The target is a thioesterase from Actinomycetes, an enzyme of the class that hydrolyses thioester bonds.

Target sequence: MHIRTVTPKPAARVHLIGFPGAGGSQTHFRRWDSALGPWIRLSVVDPWSLYFAAQAAEVDSLPDLASLLLPELAVSDSRFVLAGHSFGALLAYETARQLDEGRHGDRLAGLVAMAQRAPTTPAPERISHLGDDRLLRFLRDMGGTPEEVFAEPELLDLLLGRLRDEIRLSERYRDTRAEPLDRPLRVYFGDQDSGIAPIEARKWTKSVTGDHVLRTFPGGHFFPFDDFQVVSALLEDTLTKEPLHDIQN

The site is mostly helical, with a hydrophobic patch flanked by charged and polar residues. The binder is a 123-residue nanobody, and numbering runs sequentially along each chain, without an antibody scheme. All structures and binding outcomes here are computed predictions; none has been measured.

Starting nanobody: QVQLVETGGGLVQAGGSLRLSCAASGSTEDIDEMGWFRQAPGKEREFVATIFLDIPITYYADSVKGRFTISRDNGKNMVYLQMHSLKPEDTAIYYCAADEDYFTFKAEDWDYWGQGTQVTVSS

In silico complex, binder last:
């Protein structure tokens, strides 16, 4: 399975799904689990499981990548909140769109976009064609990669290959849908994130309409994972400590 | 749930060899990585070796490189640790571990653990 549950929570009625950024791992979002109660199940998209499935299926677009996740969402009766960081914000958005366009759209409870451009705007810089040294700096700046990987050429080459593919899919992605997604939206940005300007938050509201919150937090590109401020704000802004009834079930 | 069962521990003289086996059972479809850790008396559990289950990549702690080999059997959910040139400092309880992610080297980050098997290397 590509969507990996951190802790089984049989009483949970809200399923929070974390989407890691390019070159990332499950580790960043998994830390959120300690801040969540029994009513919210946390799962994280496994970037490696998804990458190997994408290689086997010859995936060449972000929409095709998102389509690999839909079967796992279709078998659940939970209400979904999709929370994406960086690359994962665009993947979460496209997954939300495909979920909404299918027979399970009523299960989509919200979208959280963190540290990423709006899906209708072009990528500000194309870095997928750069040499390994530039991508290595990108990977080190992201954090969360064990030092053992950098010391082992075979492990590093594998991770750089995945990173390059994820960046390429992101750079080629521009949503051209005419109608906005009518679901709750949260757009979170770090005030020290030099790669993404706060004005990008407003552009998201043209792609996703409905109840929305636009917030800036202290920190850089990885601000959602420095402490529990972001997950606490998400609980306040979108999630509840009590069970939500599934209207369609 | 995933259940891990180690076998193959025992007493061996320095310079000798042992082969440890780990059988994984239960809901194993999400396991990406399996590995071995060890814990000597009075010490913290330390990483020994790991193998990725979907691709032929292995990684070893410096202290065991060239002496230990991790391998797997695709048809049986089995992972092996072949140990050669054993030293008294290799004496420990050896734990099989499994994880639902890749590149997991710290013991605290692994999802599933076996009960351990004792390896004792006499001088």

Initially, the binder's Ile55 and Tyr59 in CDR2 and Tyr102, Phe103 and Phe105 in CDR3 cover the patch around target Trp48, Phe52, Val149, Leu155 and Leu158. Binder Asp30 and Asp32 in CDR1 form salt bridges with target Arg4, and framework Lys65 pairs with target Glu152. Every replacement is in the binder, and each mutant is built on and compared with the incumbent, the best design so far.

## Glu100Tyr + Phe105Ile

Glu100Tyr + Phe105Ile, both in CDR3, ranks lower than the starting design and is dropped. Glu100 makes backbone hydrogen bonds with target Arg4 and Gln26, while Phe105 lies against target Pro146, Glu148, Val149 and Leu155. Isoleucine may cover that surface less well than a ring, but the mutant cannot be placed reliably, and either replacement could be responsible.

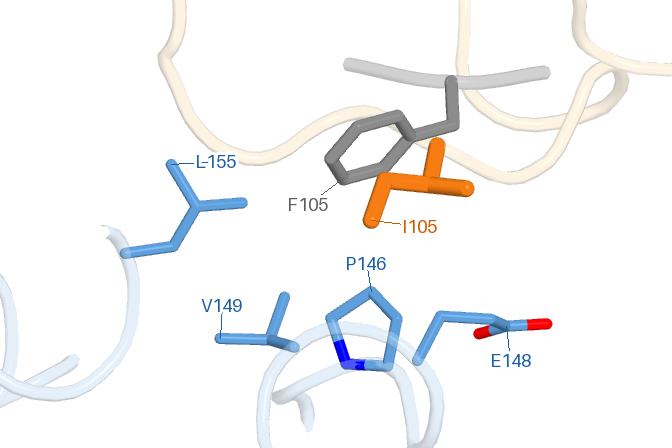
Phe105Ile beside target Pro146, Glu148, Val149 and Leu155, with the old side chain gray, the new one orange and the target's residues blue. Only one of the repeated predictions is pictured each time, with dashes for its possible hydrogen bonds; the text follows the consensus of the predictions, so the two can differ.

## Ile55Phe + Asp101Thr

With Ile55Phe + Asp101Thr, predicted binding is weaker, so the starting design stays. Ile55 in CDR2 touches target Phe52 and Leu158, and Asp101 in CDR3 sits near the like-charged target Asp46. The mutant has no dependable pose. Any relief of repulsion may be outweighed by a crowded ring at position 55 or a poorly fitting threonine.

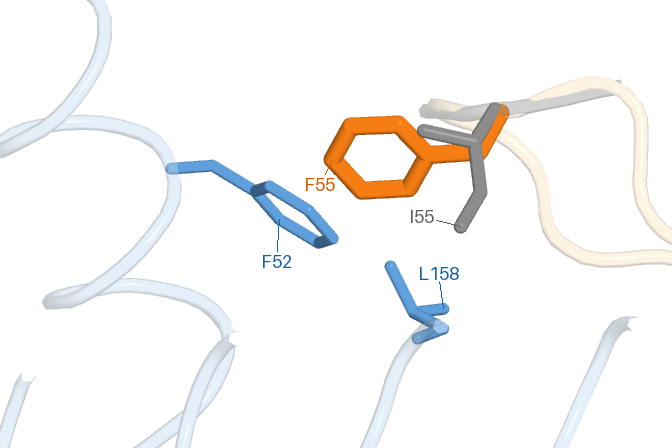
Ile55Phe laid onto the incumbent's pose, with target Phe52 and Leu158.

## Phe105Lys

Phe105Lys reduces predicted binding and is not kept. A lysine at this CDR3 position could in principle pair with target Glu148, but no trustworthy pose emerges. The likely cost is the loss of a broad nonpolar face against target Pro146, Val149 and Leu155, a reading that also fits the isoleucine mutant.

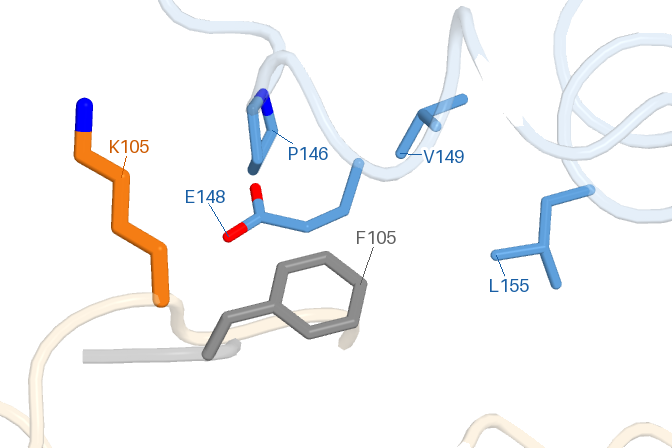
Phe105Lys laid onto the incumbent's pose, with target Pro146, Glu148, Val149 and Leu155.

## Phe52Met + Asp101Asn

The mutant Phe52Met + Asp101Asn ranks lower and is set aside. The binder's own Phe52, in CDR2, only grazes target Leu155 and Leu158, and asparagine at 101 removes the charge near target Asp46 with little change of shape. The new pose is too uncertain to explain the result. Both mutants that neutralize Asp101 fare worse, but neither isolates it.

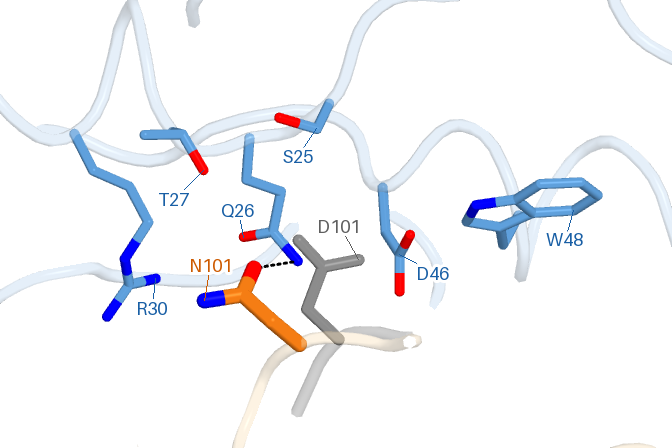
Asp101Asn among target Ser25, Gln26, Thr27, Arg30, Asp46 and Trp48.

## Asp111Leu

Asp111Leu makes predicted binding far stronger, and this mutant becomes the incumbent. The CDR3 aspartate has no lasting contact with the target, whereas leucine rests against target Arg30, whose side chain offers a nonpolar stretch below its charged tip. Binder Asp99 gains a salt bridge to that arginine, Glu100 gains one to target Arg4, and Phe103 reaches target Leu158.

In exchange, target Arg4 loses its salt bridge with Asp32 and its backbone hydrogen bond with Glu100, and Tyr102 leaves target Phe52. The gain plausibly comes from engaging target Arg30 through both packing and charge.

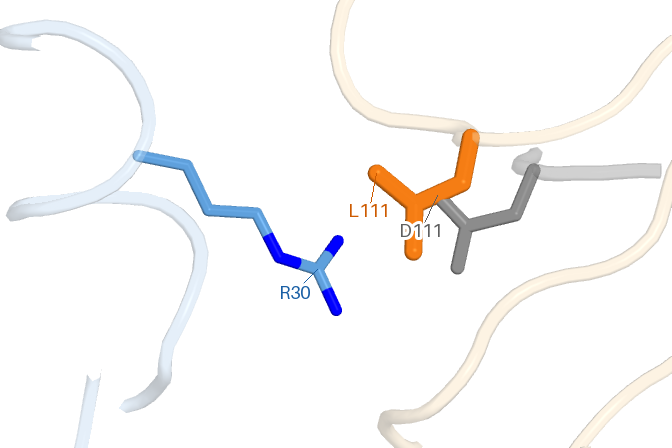
Asp111Leu next to target Arg30.

## Met34Ile

Met34Ile ranks higher and is carried forward. Neither side chain at this CDR1 position touches the target consistently, so contacts do not explain the gain. The stiffer, branched isoleucine may support the loop from within the nanobody.

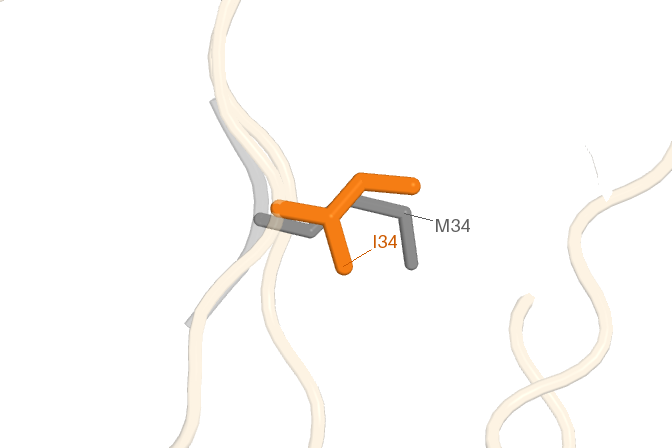
Met34Ile, with no target residue near enough to be drawn.

## Ile55Trp + Phe103Val

For Ile55Trp + Phe103Val, predicted binding is far weaker, and the incumbent stands. Phe103 occupies the middle of the hydrophobic patch, among target Trp48, Val149, Leu155, Leu158 and Leu159, while Ile55 meets target Phe52 and Leu158. The mutant cannot be positioned with confidence. Valine may leave a gap and tryptophan may be too bulky, but their effects cannot be separated.

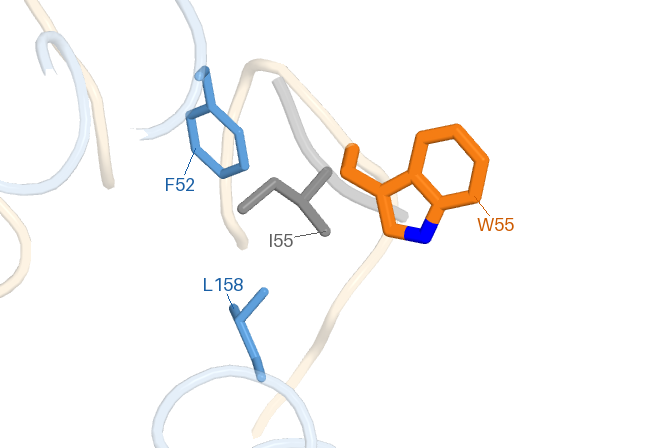
Ile55Trp laid onto the incumbent's pose, with target Phe52 and Leu158.

## Glu100Asp

Glu100Asp ranks lower, so glutamate stays. The shorter CDR3 side chain forms its salt bridge with target Arg30 instead of Arg4, while the backbone hydrogen bond with target Gln26 survives and Tyr102 regains target Phe52. Since binder Asp99 already pairs with Arg30, another acid there may add little.

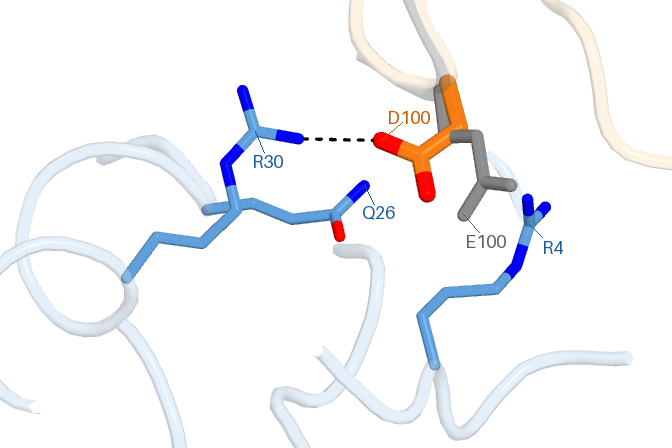
Glu100Asp with target Arg4, Gln26 and Arg30.

## Phe103Gln

Phe103Gln greatly reduces predicted binding and is discarded. It removes the ring that contacts target Trp48, Val149, Leu155, Leu158 and Leu159, and no reliable pose remains. A polar amide is costly to bury among such side chains. As a lone replacement, this is good evidence that Phe103 anchors the modelled interface.

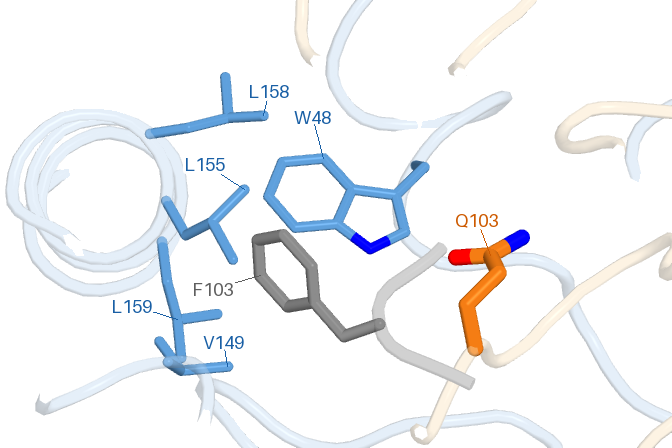
Phe103Gln laid onto the incumbent's pose, with target Trp48, Val149, Leu155, Leu158 and Leu159.

## Leu111Phe

With Leu111Phe the design ranks lower, and leucine is retained. The ring still meets target Arg30 and also reaches target Val6, and Tyr102 recovers target Phe52. However, binder Phe52 loses target Leu158, and Phe105 loses target Leu155. Extra bulk at this edge may disturb the fit over the hydrophobic patch.

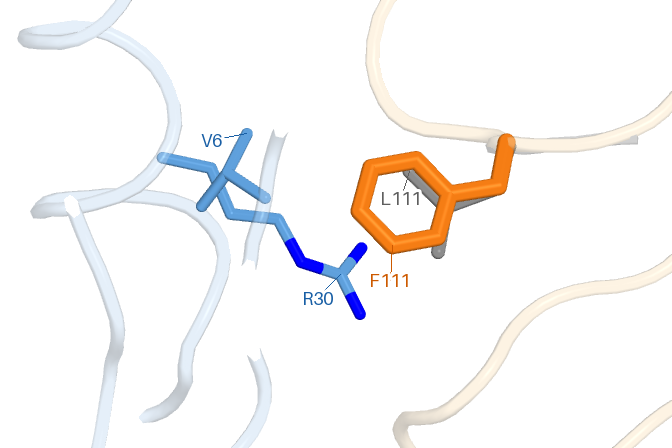
Leu111Phe with target Val6 and Arg30.

## Asp109His

Asp109His leaves predicted binding far weaker and is not adopted. Asp109, in CDR3, lies against target Thr27 and makes a backbone hydrogen bond with target Arg30. The mutant's placement is uncertain, but a small acid probably suits the neighborhood of target Arg30 and Arg31 better than a larger, mostly neutral ring.

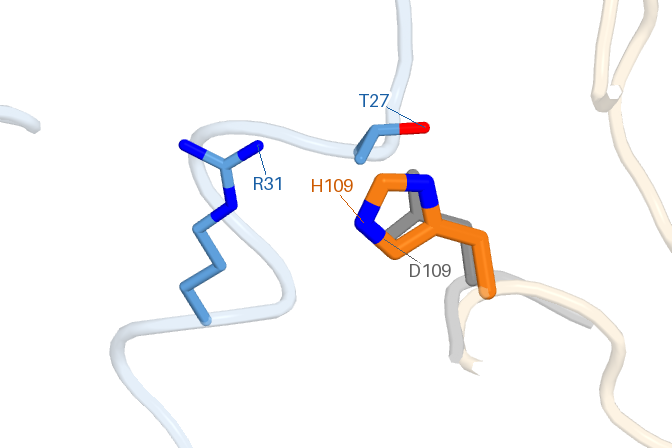
Asp109His with target Thr27 and Arg31.

## Ile57Trp

Ile57Trp ranks far lower, leaving the incumbent in place. Ile57, in CDR2, contacts target Glu154 at the border of the hydrophobic patch. With tryptophan there is no credible pose, perhaps because the rigid indole is too large to lie against this helix.

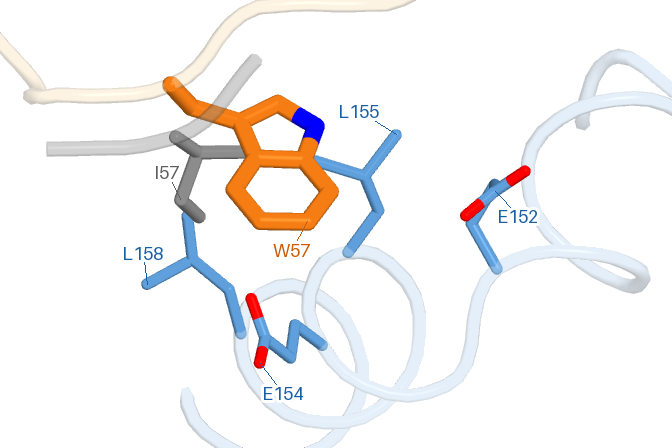
Ile57Trp with target Glu152, Glu154, Leu155 and Leu158.

## Tyr59Ser

Tyr59Ser weakens predicted binding and is dropped. The CDR2 tyrosine spans target Glu148, Glu152 and Leu155, whereas serine only brushes the last two. Although Ile57 picks up target Leu155, binder Phe52 loses target Leu158, and Ile55 loses both target Phe52 and Leu158. The ring therefore seems to help seat the rest of CDR2, and Tyr102's renewed contact with target Phe52 does not compensate.

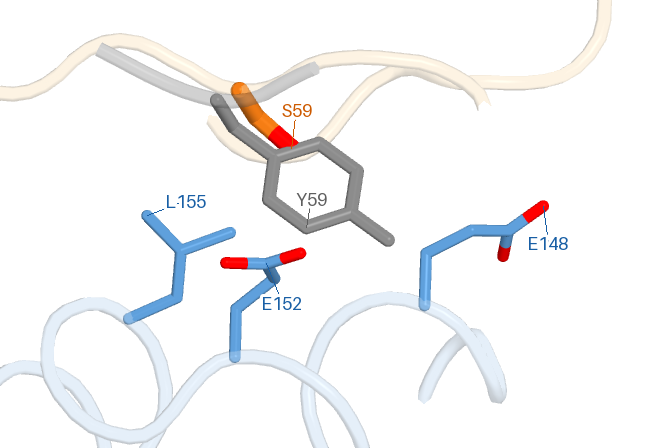
Tyr59Ser with target Glu148, Glu152 and Leu155.

## Ile55Val + Ile57Leu

Ile55Val + Ile57Leu improves predicted binding, and both replacements are kept. The smaller valine still touches target Phe52 and Leu158, while leucine holds target Glu154 and adds Leu155. Tyr102 gains target Phe52 and Leu158, although binder Phe52 loses target Leu158 and Phe105 loses target Leu155. Modest reshaping of aliphatic side chains appears to suit this surface, but neither replacement can be credited alone.

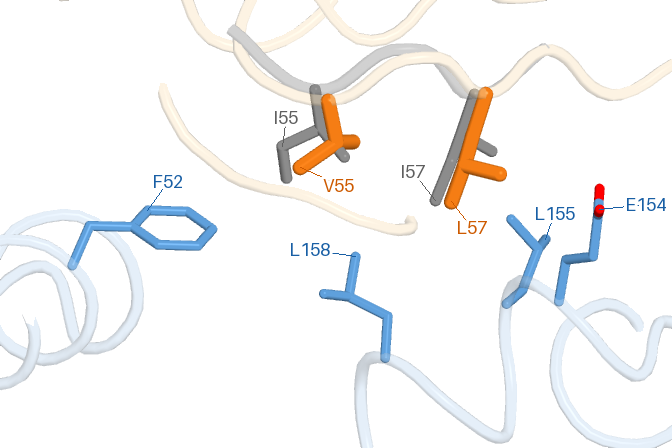
Ile55Val + Ile57Leu with target Phe52, Glu154, Leu155 and Leu158.

## Asp32Gly + Asp54Gly

The mutant Asp32Gly + Asp54Gly ranks higher and takes over as incumbent. Asp32 in CDR1, no longer paired with target Arg4, still lies near target Asp46. Asp54 in CDR2 has no persistent target contact, and neither does either glycine. Target Arg4 loses its backbone hydrogen bond with Asp30 and its salt bridge with Glu100. Reduced charge repulsion or greater backbone freedom may outweigh those losses, though each replacement's share is unknown.

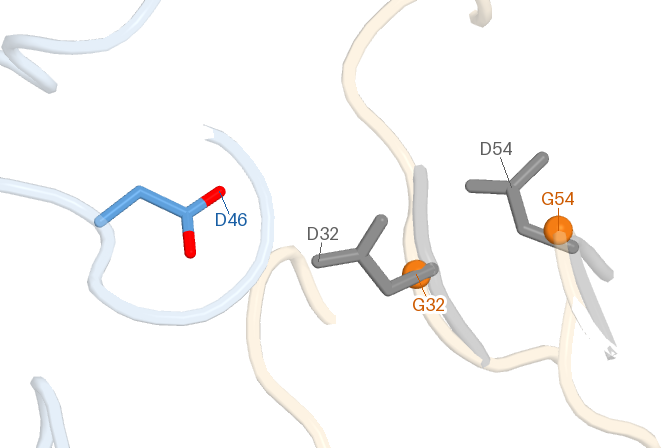
Asp32Gly + Asp54Gly with target Asp46.

## Asp30Ile + Thr104Val

With Asp30Ile + Thr104Val, predicted binding is greatly reduced, and neither replacement is kept. Asp30 in CDR1 lies against target Arg4 and forms a salt bridge with it. Isoleucine instead touches target Val6 and makes a backbone hydrogen bond with target Gln26. In CDR3, valine loses Thr104's faint contact with target Thr27.

The binder shifts, bringing its Glu29 into packing and hydrogen bonding with target Thr5. Meanwhile binder Phe52, Val55 and Leu57 lose target Leu155, Leu158 and Glu154, respectively. This mutant alone cannot show which replacement drives the shift.

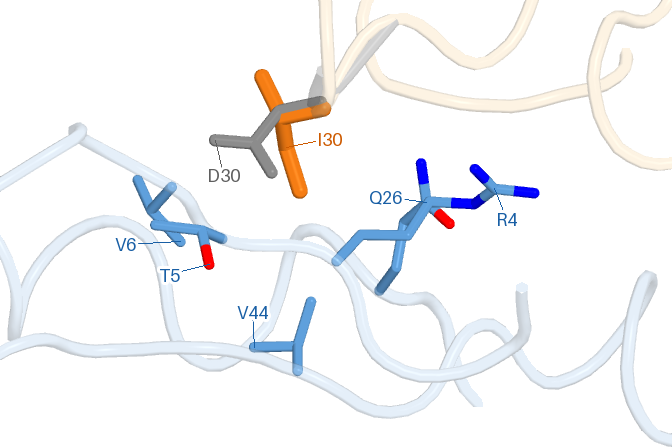
Asp30Ile, with the incumbent laid onto the new pose, near target Arg4, Thr5, Val6, Gln26 and Val44.

## Asp30Ile

Asp30Ile by itself ranks far lower and is rejected. Isoleucine again trades target Arg4 for Val6 and Gln26, Glu29 moves to target Thr5, and the same CDR2 contacts disappear. This replacement is thus enough to produce the damage without Thr104Val. The salt bridge to Arg4 probably holds the nanobody in an orientation that keeps CDR2 seated.

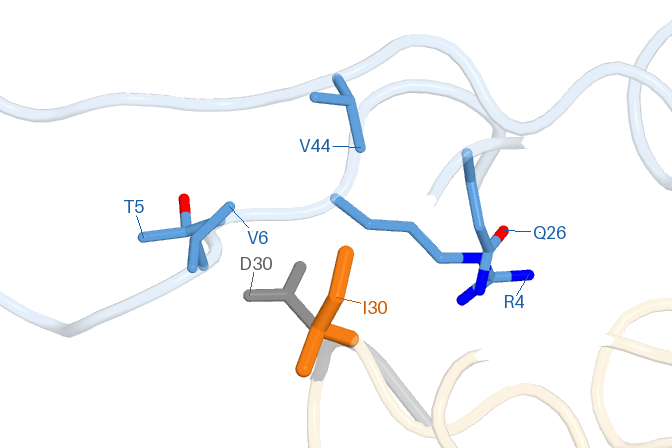
Asp30Ile alone, with the incumbent laid onto the new pose, near target Arg4, Thr5, Val6, Gln26 and Val44.

## What the target wants

The best design is Asp32Gly + Met34Ile + Asp54Gly + Ile55Val + Ile57Leu + Asp111Leu. It ranks far higher than the start, and its interface is predicted with confidence.

Final nanobody: QVQLVETGGGLVQAGGSLRLSCAASGSTEDIGEIGWFRQAPGKEREFVATIFLGVPLTYYADSVKGRFTISRDNGKNMVYLQMHSLKPEDTAIYYCAADEDYFTFKAEDWLYWGQGTQVTVSS

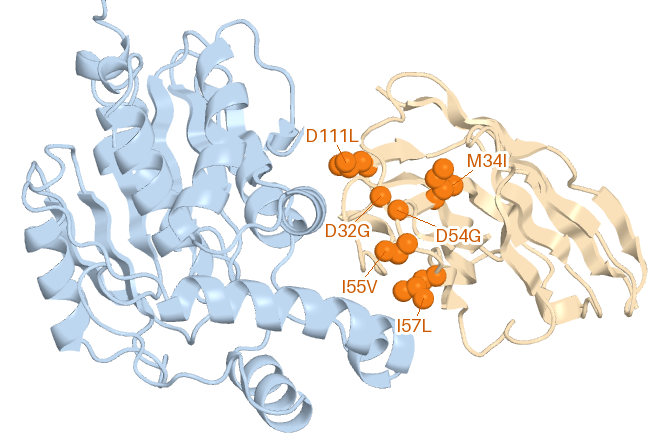
The whole final complex, with the target pale blue, the binder pale orange and the side chains that differ from the start as orange spheres.

The predictions favor aromatic side chains over the hydrophobic patch and its rim: binder Phe103 among target Trp48, Val149, Leu155 and Leu159, Phe105 against target Pro146, Glu148 and Val149, and Tyr59 across target Glu148, Glu152 and Leu155. A polar, nonaromatic replacement at each weakens predicted binding. Binder Tyr102 also covers the patch, but is untested. Alongside the rings, moderate aliphatic residues do best: valine at 55 with leucine at 57, and leucine at 111 against target Arg30.

Around the patch, the predictions favor acids that face arginines. Binder Asp30 pairs with target Arg4, Asp109 with target Arg31, and the untested Asp99 with target Arg30. Glutamate is preferred to aspartate at 100. Designs rank higher without the unpaired acid at 111, with glycines at 32 and 54 together, and with isoleucine at 34, although both double mutants that neutralize Asp101 rank lower.

On this evidence, avoid removing the rings at 59, 103 and 105 or the acids at 30 and 109. Avoid large aromatics at 57 and 111 as well, and probably at 55, where they appear only alongside other replacements.